The target was large ribosomal subunit protein uL23 from Rickettsia rickettsii.

Target sequence: MSAYKYYDLIRKPIITEKTTTLSEQNKYAFYVDKFAEKLTLKKAIEEIFKVKVKKVNILNVKGKKKRFKGIIGTQINRKKAIVTLEKDHNIDFAGGIK

Starting nanobody (VHH) sequence: EVQLVESGGGLVQPGRSLTLSCAASGFTVSDNYMTWYRQAPGKQRELVAFIIARNTKYADSVKGRFTISRDNAKNSIYLQMNSLRPEDTALYYCAAYGEDYSSDDGFRRYWGQGTQVTVSS

Predicted structure:
């Protein structure tokens, strides 16, 4: 139950106009480790941000079919997590999103 | 290419202060999860502090004495270390995840080479 283990699960927050809209629904998006699982991500977010997590949805984004003028390349696979917090909990990304 | 360069270490007396810097290139510190670690000889590497967006966290051993901060204009993070103790003696590293096209998940953890802090009479 080492804090270092949990900190290595999260790669970076996903901060876009669409993910900003998710925060109005108390949902937050992250790129996460390839092998991350729902339970361990829940614990990681709770420990890092001192919040309670209601649920975690994991999305596997396939990295294929990107074309760069004359070259067909494979985009790297990504794993995303959408974290829904319990009522009255939030994560403040003001330094990262504004 | 991502690079992290630590500086600001040195030999100081107990009770004094020191500021470490970590200059980043190849990515933007404001968009990333940045961490300070330290490792004393014969010890495991331990987390000291991290910053993600406006959230900062500290190891219990340094709470109230150390402050992590970010300067977006210089693309750097800092570790202000006050009230230094002999047990703070260690090699201090900064770390971050950056994009890496050769990696399976497209991210790689980058480390600086470290800057030595020695607290001794």
């Amino acid at each position: 139950m080492s804090a270092y283990k949990y900190y290595d699960l999260i790669r970076k927050p996903i901060i876009t106009e669409k993910t900003t809209t998710l925060s109005e629904q108390n949902k937050y998006a992250f790129y996460v480790d390839k092998f991350a699982e729902k339970l361990t991500l829940k614990k990681a977010i709770e420990e890092i941000f001192k919040v309670k997590v209601k649920k975690v949805n994991i999305l596997n984004v396939k990295g294929k079919k990107k074309r760069f003028k004359g070259i067909i390349g494979t985009q790297i696979n990504r794993k995303k997590a959408i974290v829904t917090l319990e009522k009255d909990h939030n994560i403040d990304f003001a330094g990262g999103i504004k | 290419e991502v690079q992290l360069v630590e500086s600001g270490g040195g030999l100081v007396q107990p009770g004094r202060s020191l500021t470490l810097s970590c200059a980043a290139s190849g990515f933007t510190v404001s968009d990333n999860y940045m961490t300070w670690y330290r490792q004393a000889p014969g010890k495991q590497r331990e987390l000291v502090a991290f910053i993600i967006a406006r959230n900062t966290k500290y190891a219990d051993s340094v709470k109230g004495r150390f402050t992590i901060s970010r300067d977006n204009a210089k693309n750097s993070i800092y570790l202000q270390m006050n009230s230094l103790r002999p047990e703070d003696t260690a090699l201090y590293y900064c770390a971050a995840y950056g994009e890496d096209y050769s990696s399976d998940d497209g991210f790689r953890r980058y480390w600086g080479q470290g800057t030595q802090v020695t607290v001794s009479s």

All structures and binding effects here were computed rather than measured, and may be mistaken.

## Step 1: position 97

The edit was Y to N at position 97 (numbered sequentially), in the binder's CDR3. Y97 had lain against target R11 and hydrogen-bonded to it. The variant was predicted to bind slightly worse. It could not be placed reliably on the target, so its contacts offered no explanation. The starting design remained the parent sequence.

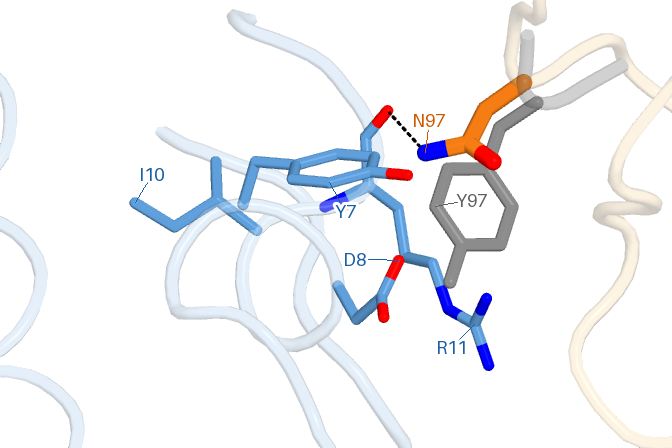
Y to N at binder position 97, with the old side chain in gray, the new one in orange, and target Y7, D8, I10 and R11 in blue. Dashes in these pictures mark polar contacts in a single prediction; the description keeps to bonds found in a majority of the models.

## Step 2: position 33

In CDR1, the edit was Y to D at position 33. The tyrosine had rested on target Y7 and hydrogen-bonded to its backbone. By the score, the result was slightly inferior, and it was dropped. No dependable pose emerged, though a short, charged side chain may have been a poor replacement for a ring beside Y7.

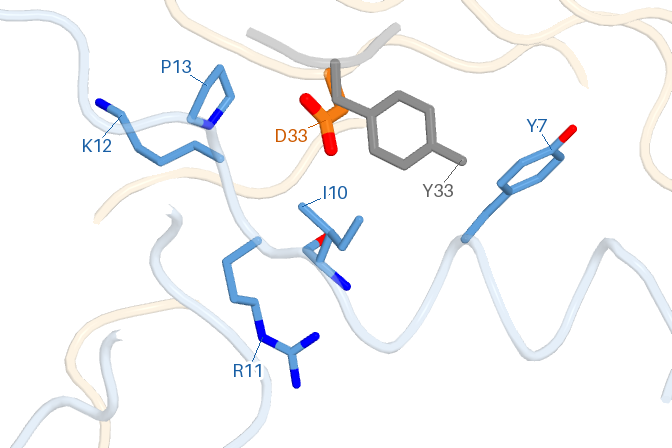
Y to D at binder position 33, with target Y7, I10, R11, K12 and P13.

## Step 3: position 33

Y to L at position 33 replaced the same tyrosine, with its packing and backbone hydrogen bond to target Y7. Predicted binding was about the same, and the parent sequence stood. L33 touched target Y7 and P13 in a shifted pose. Binder T35 and Y37 picked up target Y7 as binder F50 lost it, and binder I52 left target F49. The gains and losses may have cancelled.

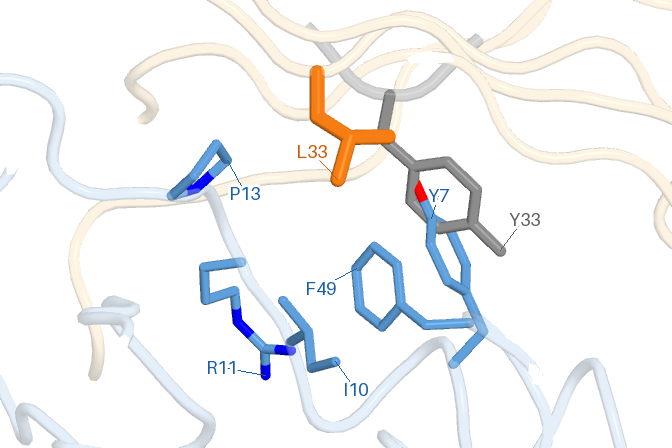
Y to L at binder position 33, with target Y7, P13 and F49.

## Step 4: position 33

Next came Y to I at position 33, again removing the ring and hydroxyl that had met target Y7. This design was predicted to bind better and became the parent sequence. I33 sat against target I10, and binder E99 gained a salt bridge to target R78. Since leucine had made no difference, the benefit probably owed more to isoleucine's shape, branched close to the backbone, than to hydrophobicity alone.

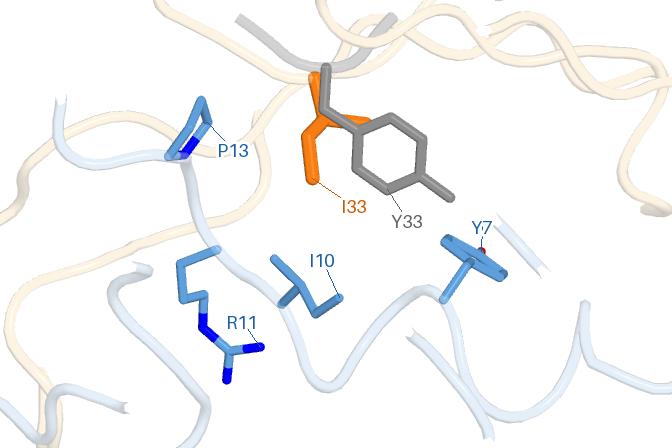
Y to I at binder position 33, with target Y7, I10, R11 and P13.

## Step 5: position 101

The edit was Y to P at position 101, in CDR3. Y101 had hydrogen-bonded to target K66 and leaned on K66 and Q75. The variant was level with the parent sequence by the score and was not kept. P101 formed a backbone hydrogen bond with target N77, while binder D104 lost its salt bridge to target K34. The tyrosine's contacts appeared replaceable.

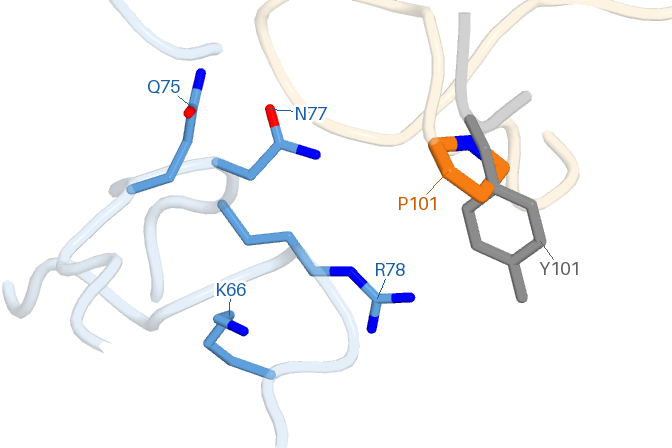
Y to P at binder position 101, with target K66, Q75, N77 and R78.

## Step 6: position 99

E to Y at position 99 removed the CDR3 glutamate that had formed a salt bridge with target R78. The design was predicted to bind about as tightly as before, so E99 stayed. Y99 lay against R78, and binder K57 gained a hydrogen bond to target Y7, but the salt bridges to target D92 and K34 disappeared. An aromatic ring can pack well against arginine, which may have offset the missing charge.

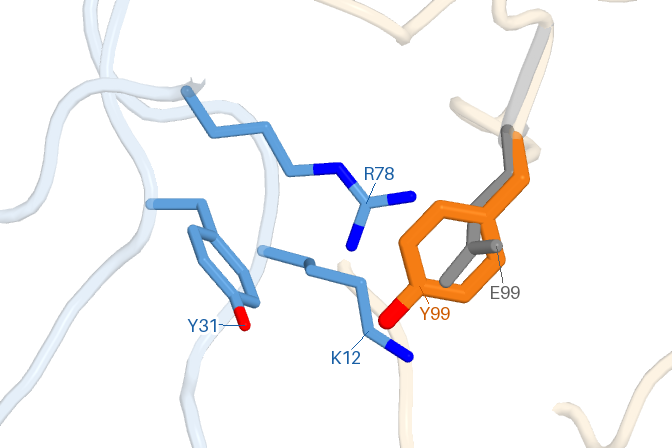
E to Y at binder position 99, with target K12, Y31 and R78.

## Step 7: position 97

This step made Y to Q at position 97, where the tyrosine had both packed against and hydrogen-bonded to target R11. The variant was predicted to bind more weakly and was discarded. Q97 kept both kinds of contact with R11 and added a hydrogen bond to target D8, while binder Y101 came off target K66. The local contacts did not explain the decline. Taken with asparagine, it suggested that a polar amide could not substitute for the ring's broad surface.

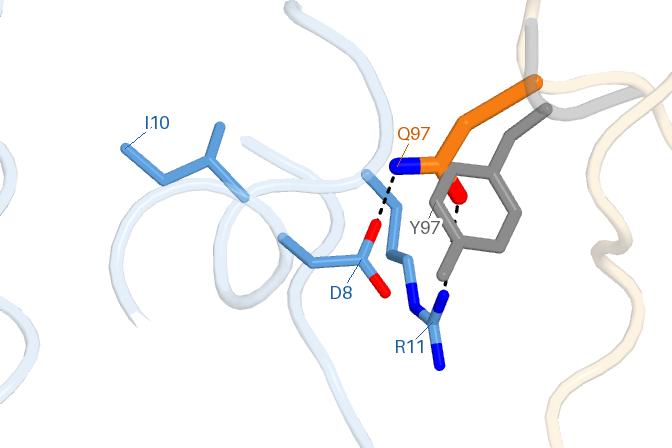
Y to Q at binder position 97, with target D8, I10 and R11.

## Step 8: position 101

Y to T at position 101 shortened the side chain that had reached target K66 and Q75. Predicted binding hardly moved, and the parent sequence was retained. T101 touched target I76 instead, and binder E99 gained a salt bridge to target K12. The loop seemed able to find other partners nearby.

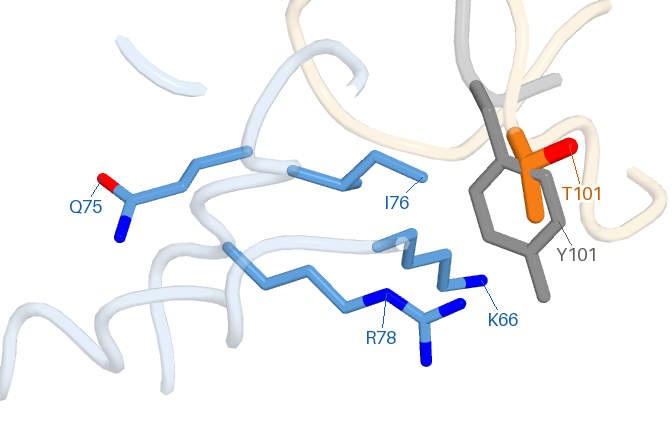
Y to T at binder position 101, with target K66, Q75, I76 and R78.

## Step 9: position 101

With Y to L at position 101, an aliphatic side chain replaced the tyrosine that had touched target Q75 and hydrogen-bonded to target K66. The result was neither superior nor inferior by the score, and was set aside. L101 nestled against target K66, F68 and Q75. Either the hydrogen bond had contributed little or the new packing made up for it.

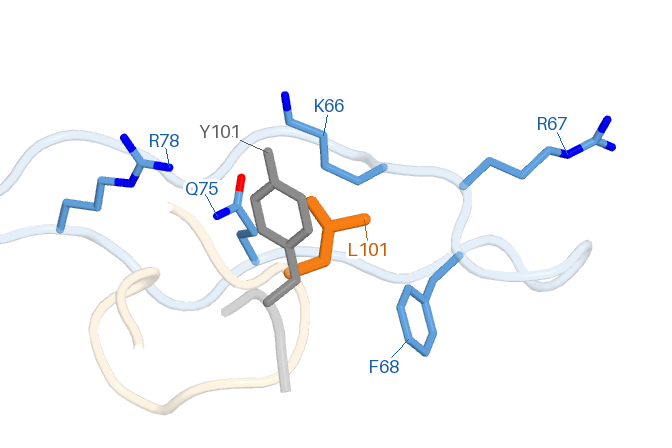
Y to L at binder position 101, with target K66, F68 and Q75.

## Step 10: position 101

Y to Q at position 101 put a flexible amide in place of the ring on target K66 and Q75. The variant was predicted to bind about equally well, and Y101 stayed. Q101 only grazed target Q75 and I76, and the pose moved, taking binder I33 from target I10 to P13. Such indifference to varied side chains suggested that position 101 carried little of the interface.

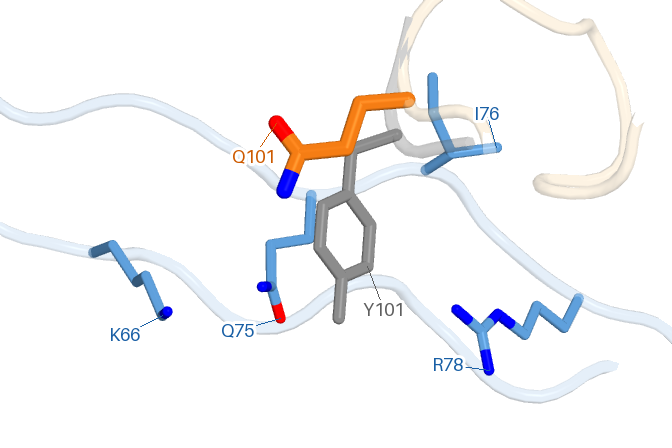
Y to Q at binder position 101, with target K66, Q75, I76 and R78.

## Step 11: position 97

The edit was Y to M at position 97, removing the ring that had covered target R11 and its hydrogen-bonding hydroxyl. Predicted binding was essentially unchanged, as was the parent sequence. M97 still lay along R11, without the hydrogen bond. Because methionine was tolerated where both amides had fallen short, bulky, largely nonpolar packing probably mattered more here than hydrogen bonding.

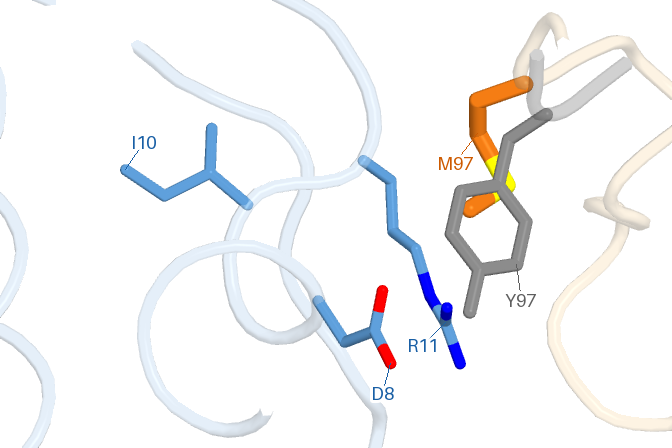
Y to M at binder position 97, with target D8, I10 and R11.

## Step 12: position 109

In CDR3, R to I at position 109 replaced the arginine that had formed a salt bridge with target D8. The two designs were comparable by the score, and R109 was kept. I109 made no lasting contact with the target, and binder Y97 lost its hydrogen bond to target R11. The salt bridge may have been worth little, or new hydrogen bonds to target Y4 and A94 may have compensated.

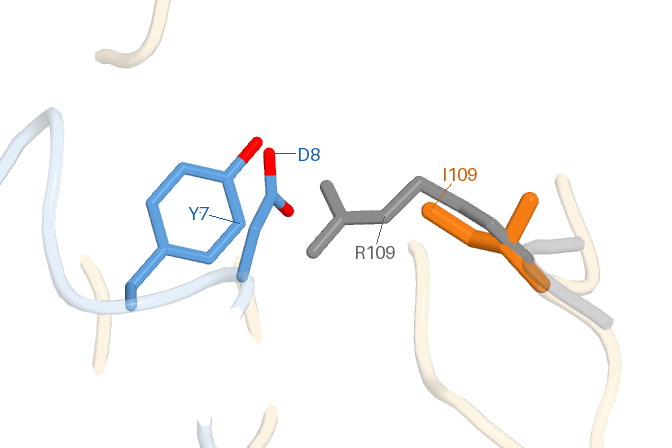
R to I at binder position 109, with target Y7 and D8.

## Step 13: position 104

D to Y at position 104 exchanged a CDR3 aspartate that had sat against target K34 in a salt bridge. The variant was predicted to bind no better or worse and was not carried forward. Y104 packed against K34 and hydrogen-bonded to it, so a neutral partner apparently served this lysine about as well as a charged one.

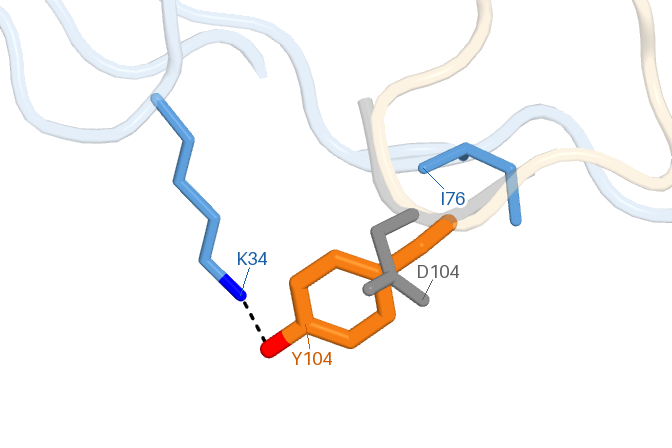
D to Y at binder position 104, with target K34 and I76.

## Step 14: position 58

Y to F at position 58 took the hydroxyl from a CDR2 residue that had only brushed target Y4. Predicted binding stayed about level, and the parent sequence stood. F58 had no consistent target contact, in keeping with a side chain that probably contributed little either way.

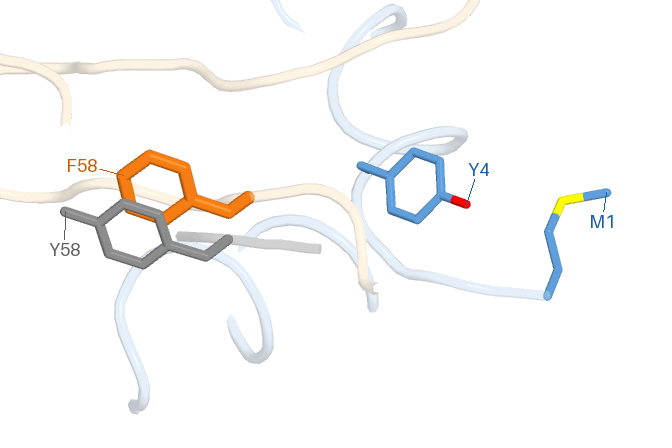
Y to F at binder position 58, with target M1 and Y4.

## Step 15: position 53

The edit was A to L at position 53, in CDR2, where alanine had touched target F93. The design was predicted to bind more tightly and became the parent sequence, now carrying I33 and L53. Leucine kept the F93 contact and also reached target P13 and F49, with no contact changes elsewhere. It likely filled a hydrophobic patch that alanine's methyl group had left partly uncovered.

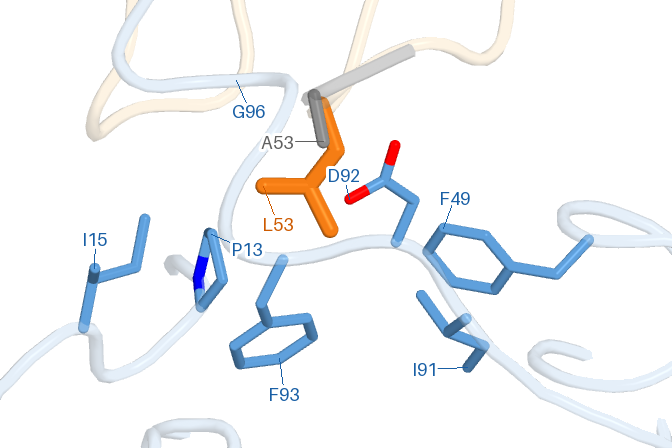
A to L at binder position 53, with target P13, F49 and F93.

## Step 16: position 99

E to D at position 99 shortened by one methylene the acid that had paired with target R78. The result was slightly superior by the score and was adopted. D99 preserved the salt bridge, the backbone of binder G106 gained a hydrogen bond to R78, and binder Y101 met target I76. The shorter side chain may have let CDR3 settle closer to the target.

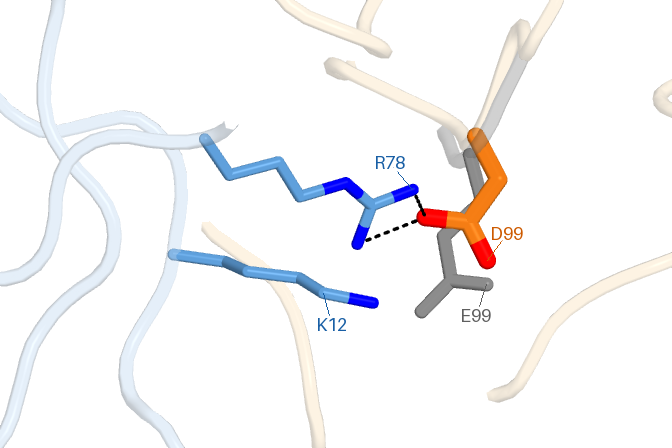
E to D at binder position 99, with target K12 and R78.

## The resulting design

Best sequence overall: EVQLVESGGGLVQPGRSLTLSCAASGFTVSDNIMTWYRQAPGKQRELVAFIILRNTKYADSVKGRFTISRDNAKNSIYLQMNSLRPEDTALYYCAAYGDDYSSDDGFRRYWGQGTQVTVSS

This design combined Y to I at position 33, A to L at position 53 and E to D at position 99. It was predicted to bind far better than the starting nanobody, with moderate confidence in the modelled interface.

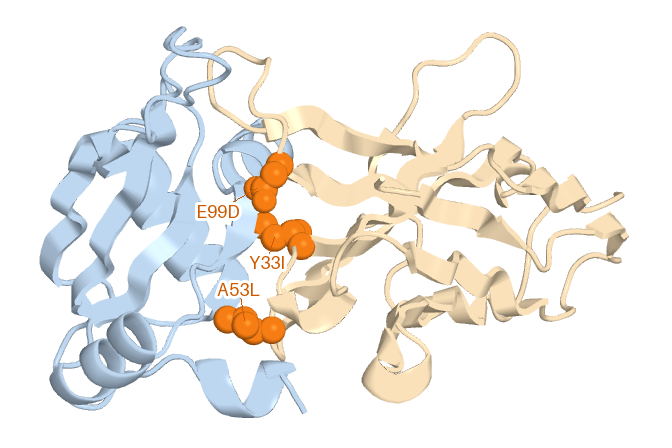
The whole final complex, with the target in pale blue, the binder in pale orange, and the changed side chains I33, L53 and D99 as orange spheres.

## What the predictions favored

The predictions favored hydrophobic side chains of suitable shape in CDR1 and CDR2. Binder I33 fitted against target I10, R11 and K12, and binder L53 covered target P13, F49 and F93. Binder F50 and I52 extended this packing, and binder F107 lay across target R11, K12, Y31 and R78, although these three were never edited and their importance was inferred from contacts alone.

In CDR3, the preference was for a bulky residue at position 97, tyrosine or methionine, against target R11, and slightly for aspartate at position 99 opposite target R78. Binder positions 58, 101, 104 and 109 tolerated the replacements tried without gaining from them. The edits to avoid, by these predictions, were those that traded packing surface for a smaller polar group: aspartate at position 33, or an amide at position 97, even one that added a hydrogen bond.